# Fitting a minibinder to an Arcobacteraceae beta-lactamase

This site on a beta-lactamase from Arcobacteraceae poses a problem of mixed chemistry. Its helices expose aromatic rings and isoleucines among acidic and other polar groups, so a binder has to cover greasy surface while offering partners to the polar atoms it takes away from water.

Target sequence: MKKIVLLLLFFITISFSKGVDDGVYALNDKDYKSAFQIFSKYAKYKNSFAEYNLGLMYYEGLWVKKDLKKAIFYFTNSANRGNLEAQNILAFIYYEGNKSLQNYKKALYWYEKASAQEDSIAQYYLAKFYLLGLGVKVNIKKAKDMFEKSCDNGYEKACIERDKLD

Starting binder, 85 residues: DDDAGMSPEDKRFKYKLDLFILDRKVNKNEKMLVKSKDEKEKAEILEMINFLAKKFEDIAKKHGLDEELKRFLENLNSFLKKVNQ

Backbone model:
């Protein structure tokens, strides 16, 4: 393991909140059983971060059998509680998912929720939906306005896209 | 590897989602860097950004996700130019 990786992992784990952070420490140590137990405990208390991480564990098959339906279930619970990461991951699943998952209107719904929380990446994707007419009518002015919001909120890719529309 | 039973379409979706998650982690660290007032903390955040970007690049190159990689690097390079001013 590189020195840089070890140092940065330690710094990141210190930055998380207590209790549920023990689940992240367990993940980093590849102690997937402990991670699952901790996230399951906090999900019972409707902790949206724990629900998001359970979704990731089912998505990757960590300790549990890989199960995309269960991953989406936990991501949806987390997203309904306002978890920004879960909202974005659901939107992307519905945007880029295969034929049985892809649903531009559902993707739009979750990108709108995340965009309302000023998430710059969600604002970027929302702009693309208006630019390309994905689940909505094409609206270039709205796309440019949303790229501008995304750019102002720190997503550099959106600055590039905004400028292309001039 | 659990991916061995997946269709090509499902594999491509999985890796696109993995890259999307990594891009979000990079963006979070970029925002932390802009807000940081401690030079040691800034250096640590920059090292995390570099680590995550390397992971992104490795996955993208291994699985032929060239458009995702190109857009990611454009965004990262633009960001790094701004913070070095």
């Amino acid at each position: 393991m590189k020195k840089i990786v070890l140092l940065l992992l330690f710094f990141i784990t210190i930055s998380f909140s207590k209790g549920v952070d023990d689940g992240v420490y367990a993940l980093n140590d590849k102690d997937y059983k402990s991670a699952f137990q901790i996230f399951s405990k906090y999900a019972k208390y409707k902790n949206s971060f724990a629900e998001y991480n359970l979704g990731l564990m089912y998505y990757e098959g960590l300790w549990v059998k890989k199960d995309l339906k269960k991953a989406i279930f936990y991501f949806t619970n987390s997203a309904n509680r306002g978890n920004l990461e879960a909202q974005n991951i659901l939107a992307f699943i519905y945007y880029e998912g295969n034929k049985s998952l892809q649903n531009y209107k559902k993707a739009l719904y979750w990108y709108e929720k995340a965009s309302a929380q000023e998430d710059s990446i969600a604002q970027y994707y929302l702009a693309k939906f208006y630019l390309l007419g994905l689940g909505v009518k094409v609206n270039i002015k709205k796309a440019k306005d949303m790229f501008e919001k995304s750019c102002d909120n720190g997503y550099e890719k959106a600055c590039i896209e905004r400028d292309k529309l001039d | 590897d659990d991916d061995a039973g997946m269709s090509p379409e499902d594999k491509r979706f999985k890796y696109k989602l993995d890259l999307f998650i990594l891009d979000r982690k990079v963006n979070k660290n970029e925002k932390m860097l802009v807000k940081s007032k401690d030079e040691k903390e800034k250096a640590e955040i920059l090292e995390m950004i570099n680590f995550l970007a390397k992971k992104f690049e490795d996955i993208a190159k291994k699985h032929g996700l060239d458009e995702e990689l190109k857009r990611f690097l454009e965004n990262l390079n633009s960001f790094l130019k701004k913070v070095n001013q």

Every structure and effect here comes from computational prediction, with nothing measured in a lab.

The binder meets the target mainly through helix 1, with further contacts from helix 3. Each mutant is made from the best design so far, the incumbent, and compared with it. Residues belong to the binder unless marked as the target's.

## E9I and D23T

Problem: What is the expected affinity change for the E9I, D23T mutant?

Solution: A large decrease. In the incumbent's helix 1, E9 rests against target N98 and D23 hydrogen-bonds to target Y155. The mutant cannot be placed reliably, so its contacts cannot show which mutation is responsible. The starting design remains the incumbent.

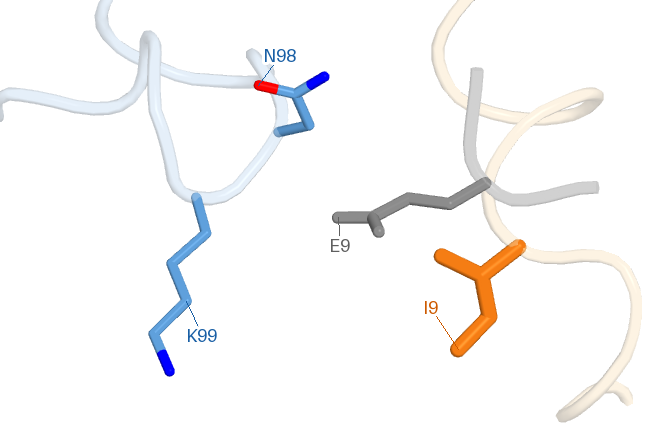
E9I, overlaid on the incumbent's pose, with the old side chain gray, the new one orange and target N98 and K99 blue. Here and below, any dashes link polar atoms that lie close in one sampled model; the discussion ignores those that don't recur across predictions.

## D2S and R24K

Problem: In the model, do D2S and R24K tighten or loosen the complex?

Solution: They loosen the modelled complex. R24, in helix 1, forms salt bridges with target E85 and D119 and a hydrogen bond with target N88. Of these, lysine keeps only the bridge to target D119, probably because its amine cannot span partners as arginine's broad guanidinium does. A new hydrogen bond from loop residue S2 to target K66 does not rescue the pair.

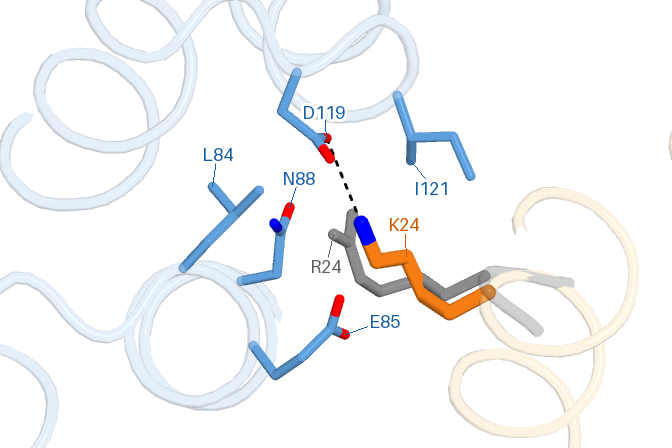
R24K beside target E85, N88, D119 and I121.

## F13I and R24N

Problem: Would ordering F13I with R24N give a better binder than the incumbent?

Solution: No, a worse one is predicted. In helix 1, F13 lies across target I93, E96 and G97, whereas isoleucine meets target G97 and N98. The short, neutral N24 retains only packing against target I121. Either loss could matter, and a new salt bridge from K28 to target E85 is apparently insufficient compensation.

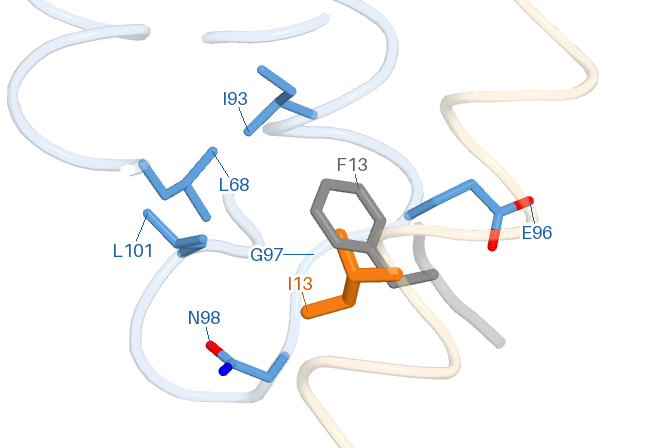
F13I near target I93, E96, G97 and N98.

## F13K and R24H

Problem: Are F13K and R24H likely to strengthen binding?

Solution: No, they are predicted to weaken it greatly. K13 hydrogen-bonds to the backbone of target G97 but leaves target I93 and E96. H24 hydrogen-bonds to target N88 and D119 without forming salt bridges, which suggests that a mostly neutral ring cannot replace arginine's charge. Elsewhere, M48 meets target F11, and D10 loses its hydrogen bond to target N98.

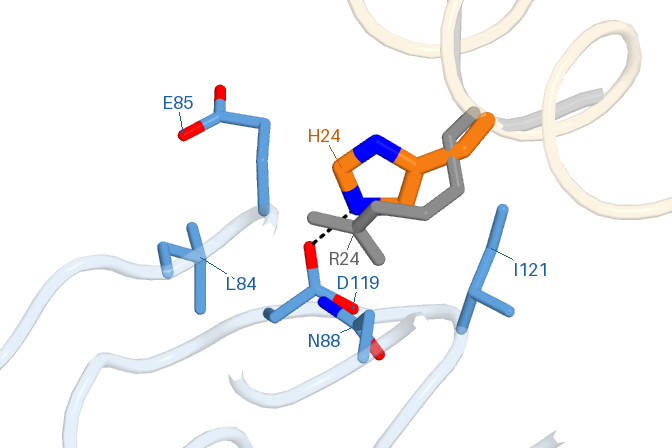
R24H among target E85, N88, D119 and I121.

## K16R, F20M and R24K

Problem: If built, would the K16R, F20M, R24K mutant beat the incumbent?

Solution: Probably not; it is predicted to fall short. R16 preserves lysine's packing against target F92 and salt bridge to target E96. F20, midway along helix 1, fits against target N88, F92, I121 and Y125, while methionine reaches only target I89 and F92. K24 merely rests against target E85. The binder also shifts, making individual effects hard to separate.

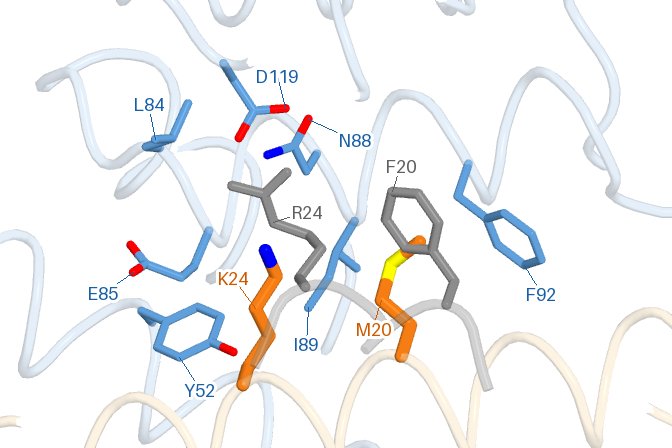
F20M and R24K with target E85, N88, I89, F92 and D119.

## D2N and K31R

Problem: What affinity change is expected from D2N with K31R?

Solution: None to speak of, so the incumbent stays. N2 grazes target K66, where D2 has no stable contact. In helix 1, R31 only brushes target S120, to which K31 hydrogen-bonds, suggesting that this bond contributes little.

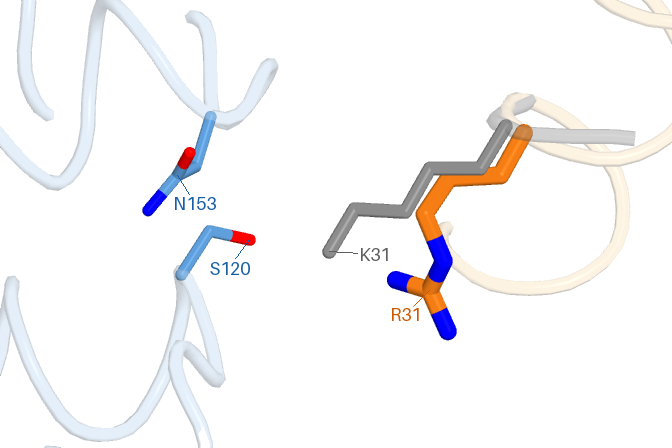
K31R near target S120 and N153.

## F20I

Problem: Does F20I tighten or loosen the computed complex?

Solution: It loosens the computed complex. Isoleucine keeps contact with target F92 and Y125 but loses target N88 and I121. This mutation stands alone, so the cost belongs to position 20, where a short, branched side chain seems unable to cover what a flat ring does.

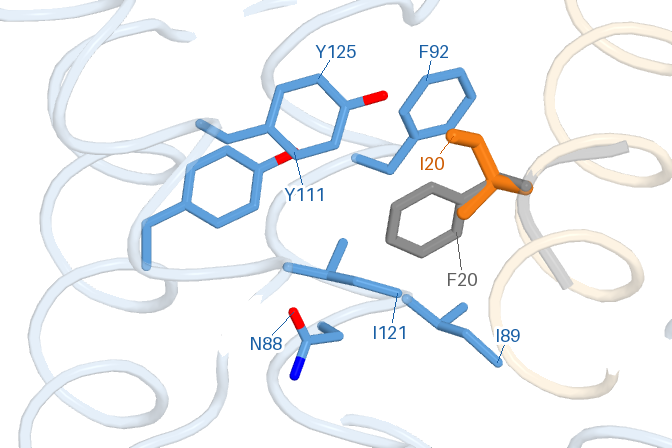
F20I among target N88, F92, I121 and Y125.

## E9W and L17W

Problem: Would an order for E9W with L17W deliver a better binder?

Solution: No, the prediction is a far worse one. L17 in helix 1 nestles against target Y59, F92 and I93, and E9 touches target N98. Tryptophan may be too bulky at position 17, but the mutant has no dependable placement with which to check this.

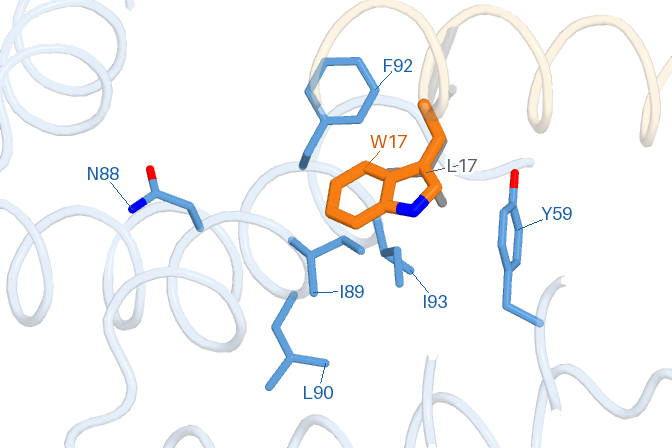
L17W, overlaid on the incumbent's pose, with target Y59, F92 and I93.

## D10T and K14A

Problem: Is stronger binding likely with D10T and K14A?

Solution: No, weaker binding is predicted. Early in helix 1, D10's hydrogen bond to target N98 dwindles to a glancing contact with threonine. Position 14 bonds to target Y59 through its backbone, which alanine preserves. The lost bond is the visible explanation, though removing lysine's charge may also matter.

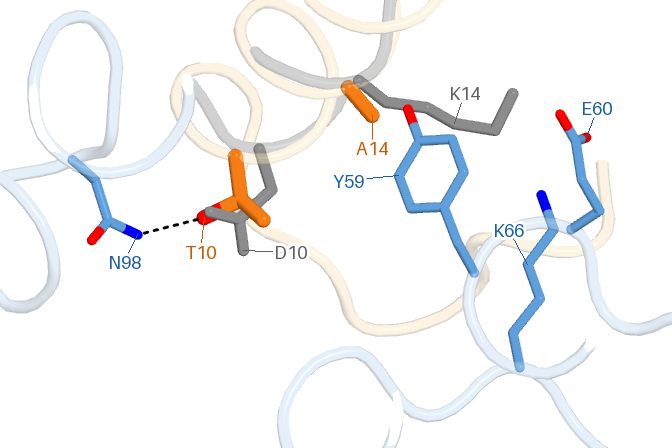
K14A and D10T with target Y59, E60, K66 and N98.

## L17Q, F20L and K82L

Problem: Assuming it were made, would the L17Q, F20L, K82L mutant outdo the incumbent?

Solution: Probably not; it is predicted to fall far short. The mutations put a polar amide at hydrophobic position 17, remove the ring at 20, and take away the helix 3 charge that pairs with target E156. Any could hurt, and no trustworthy bound arrangement emerges to distinguish them.

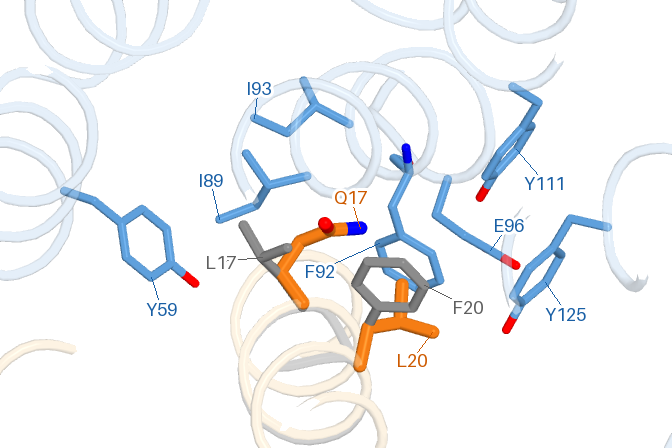
F20L and L17Q, overlaid on the incumbent's pose, with target Y59, F92, I93 and Y125.

## F20L and F79Y

Problem: How is affinity expected to change with F20L and F79Y?

Solution: It is expected to decrease. Of the ring's partners at position 20, leucine retains only target F92. In helix 3, Y79 loses F79's faint contact with target E156. Given the F20I result, reduced packing at 20 is the likelier cause.

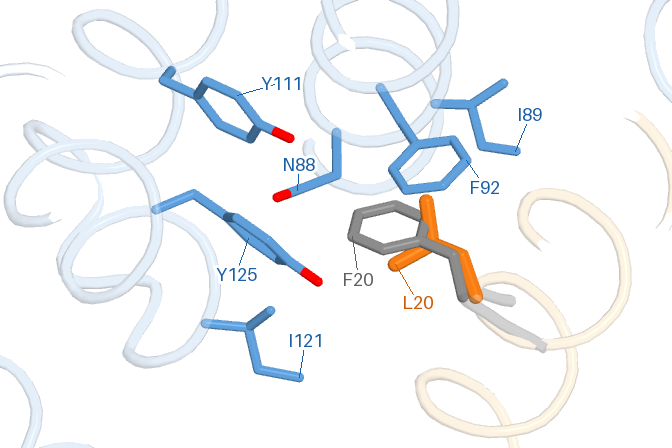
F20L beside target N88, F92, I121 and Y125.

## F20Y, K25R and N27H

Problem: In the model, do F20Y, K25R and N27H make the complex tighter or looser?

Solution: The modelled complex is tighter, and this mutant becomes the incumbent. Y20 keeps phenylalanine's packing and adds a hydrogen bond to target N88. Further along helix 1, H27 still contacts target S120 and I121, but trades a hydrogen bond to the backbone of target G154 for packing against target G154 and Y155. Neither residue at 25 steadily contacts the target. Tyrosine plausibly suits its partly polar surroundings, though its contribution is not isolated.

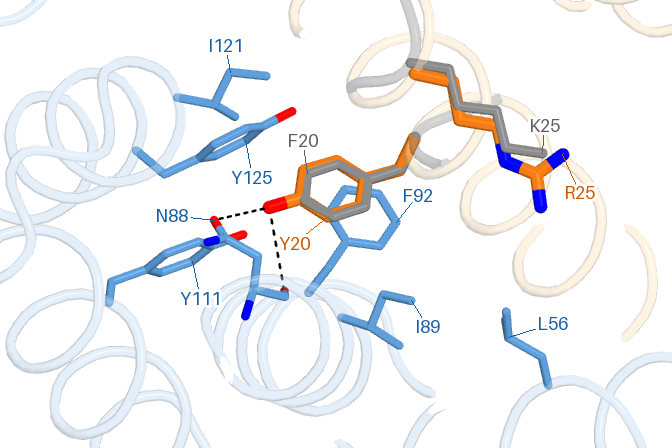
F20Y and K25R with target N88, F92, I121 and Y125.

## E9D and R24P

Problem: Would ordering E9D with R24P improve on the incumbent?

Solution: No, a far worse binder is predicted. The shorter D9 loses contact with target N98. P24 touches target I121 but gives up arginine's entire polar network, and proline, lacking a backbone amide hydrogen, may also destabilize helix 1.

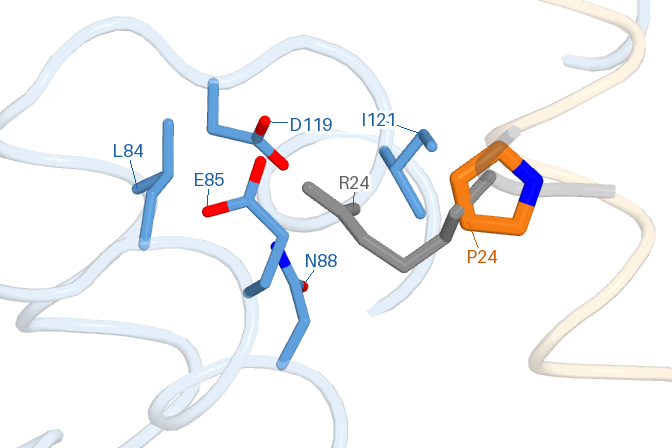
R24P near target E85, N88, D119 and I121.

## D3Q

Problem: Is D3Q likely to strengthen binding?

Solution: No, it is predicted to be neutral and is not kept. Loop residue D3 only skims target K66, and glutamine finds no lasting partner, so little seems to be at stake here.

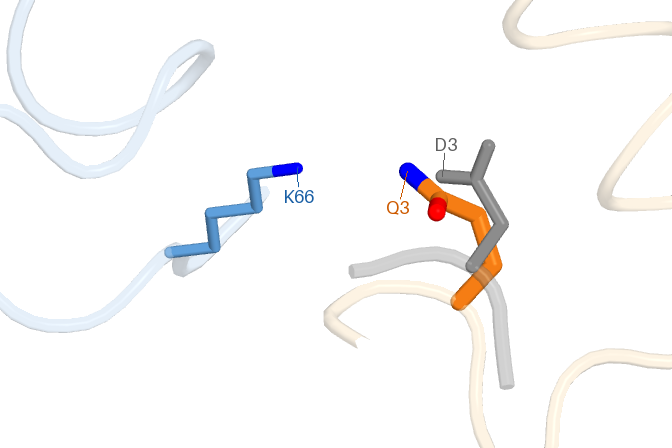
D3Q near target K66.

## L17F and Y20F

Problem: Once built, would the L17F, Y20F mutant bind better than the incumbent?

Solution: Probably not; the prediction puts it behind. F17 keeps target Y59 and F92 but exchanges target I93 for I89. F20 loses the hydrogen bond to target N88 and the packing against target I121 and Y125. The binder shifts, gaining some contacts but breaking K14's backbone bond to target Y59. Since F20 reaches target I121 and Y125 in the starting design, extra bulk at 17 may be displacing the helix.

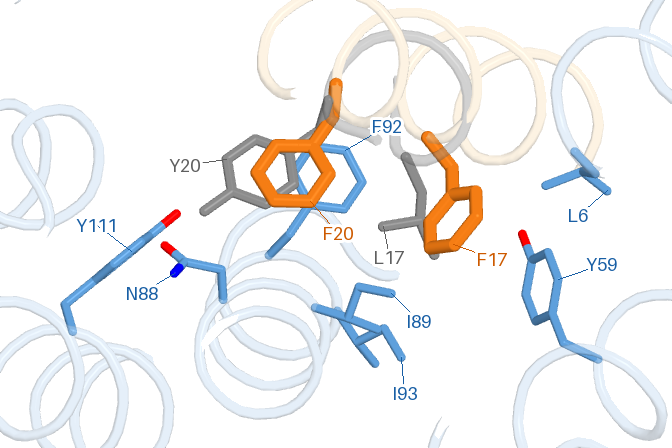
Y20F and L17F with target Y59, N88, I89, F92 and I93.

## I21M and H27N

Problem: What is the expected effect of I21M and H27N on affinity?

Solution: An increase, and both mutations pass into the incumbent. M21 in helix 1 lies against target Y59 and I89, as isoleucine does, perhaps fitting more easily because it is flexible. The restored N27 regains its bond to the backbone of target G154 but lacks histidine's bond to target S120. K31 now hydrogen-bonds to target S120 and the backbone of target N153. Either mutation could account for the gain.

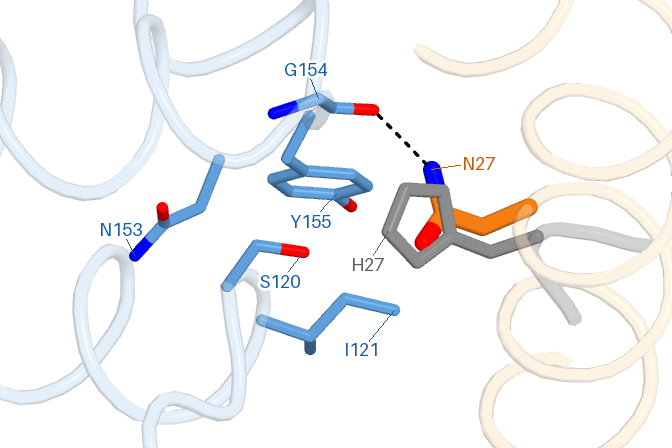
H27N among target S120, I121, N153, G154 and Y155.

## N75A

Problem: Does N75A tighten or loosen the modelled complex?

Solution: It tightens the modelled complex and is kept. In helix 3, alanine preserves the packing against target E156 and K157 while giving up a hydrogen bond to the backbone of target K157. D2's backbone bond to target K66 also disappears, so the contacts do not explain the gain. Alanine's preference for helices and lower cost of leaving water are possible reasons.

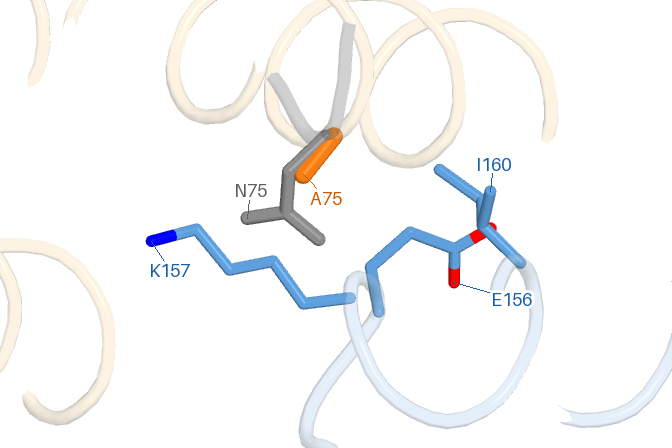
N75A beside target E156, K157 and I160.

## What this target wants

The best design overall differs from the start by F20Y, I21M, K25R and N75A. It is predicted to bind far better, with a confidently modelled interface.

Final sequence: DDDAGMSPEDKRFKYKLDLYMLDRRVNKNEKMLVKSKDEKEKAEILEMINFLAKKFEDIAKKHGLDEELKRFLEALNSFLKKVNQ

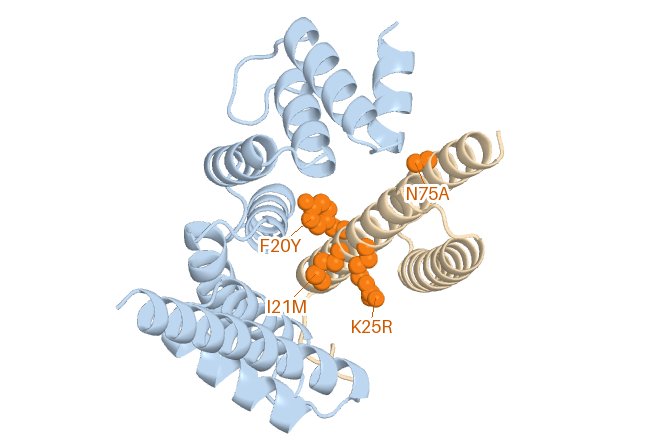
The final complex, with the target pale blue, the binder pale orange and side chains that differ from the start as orange spheres.

The predictions favor a hydrophobic face on helix 1: phenylalanine at 13 against target I93, leucine at 17 against target Y59, F92 and I93, and methionine at 21 against target Y59 and I89. Position 20 does best with an aromatic ring reaching target N88, F92, I121 and Y125, and tyrosine adds a hydrogen bond there.

Around that face, the favored designs keep arginine at 24 to link target E85, N88 and D119. K16 pairs with target E96, while D10, D23 and N27 hydrogen-bond to target loops. On helix 3, the predictions prefer alanine to asparagine at 75, with S78 and K82 engaging target E156.

They disfavor aliphatic side chains at 20. Judging from combined mutations only, they also argue against replacing R24, removing the ring at 13, or placing bulky or polar residues at 17.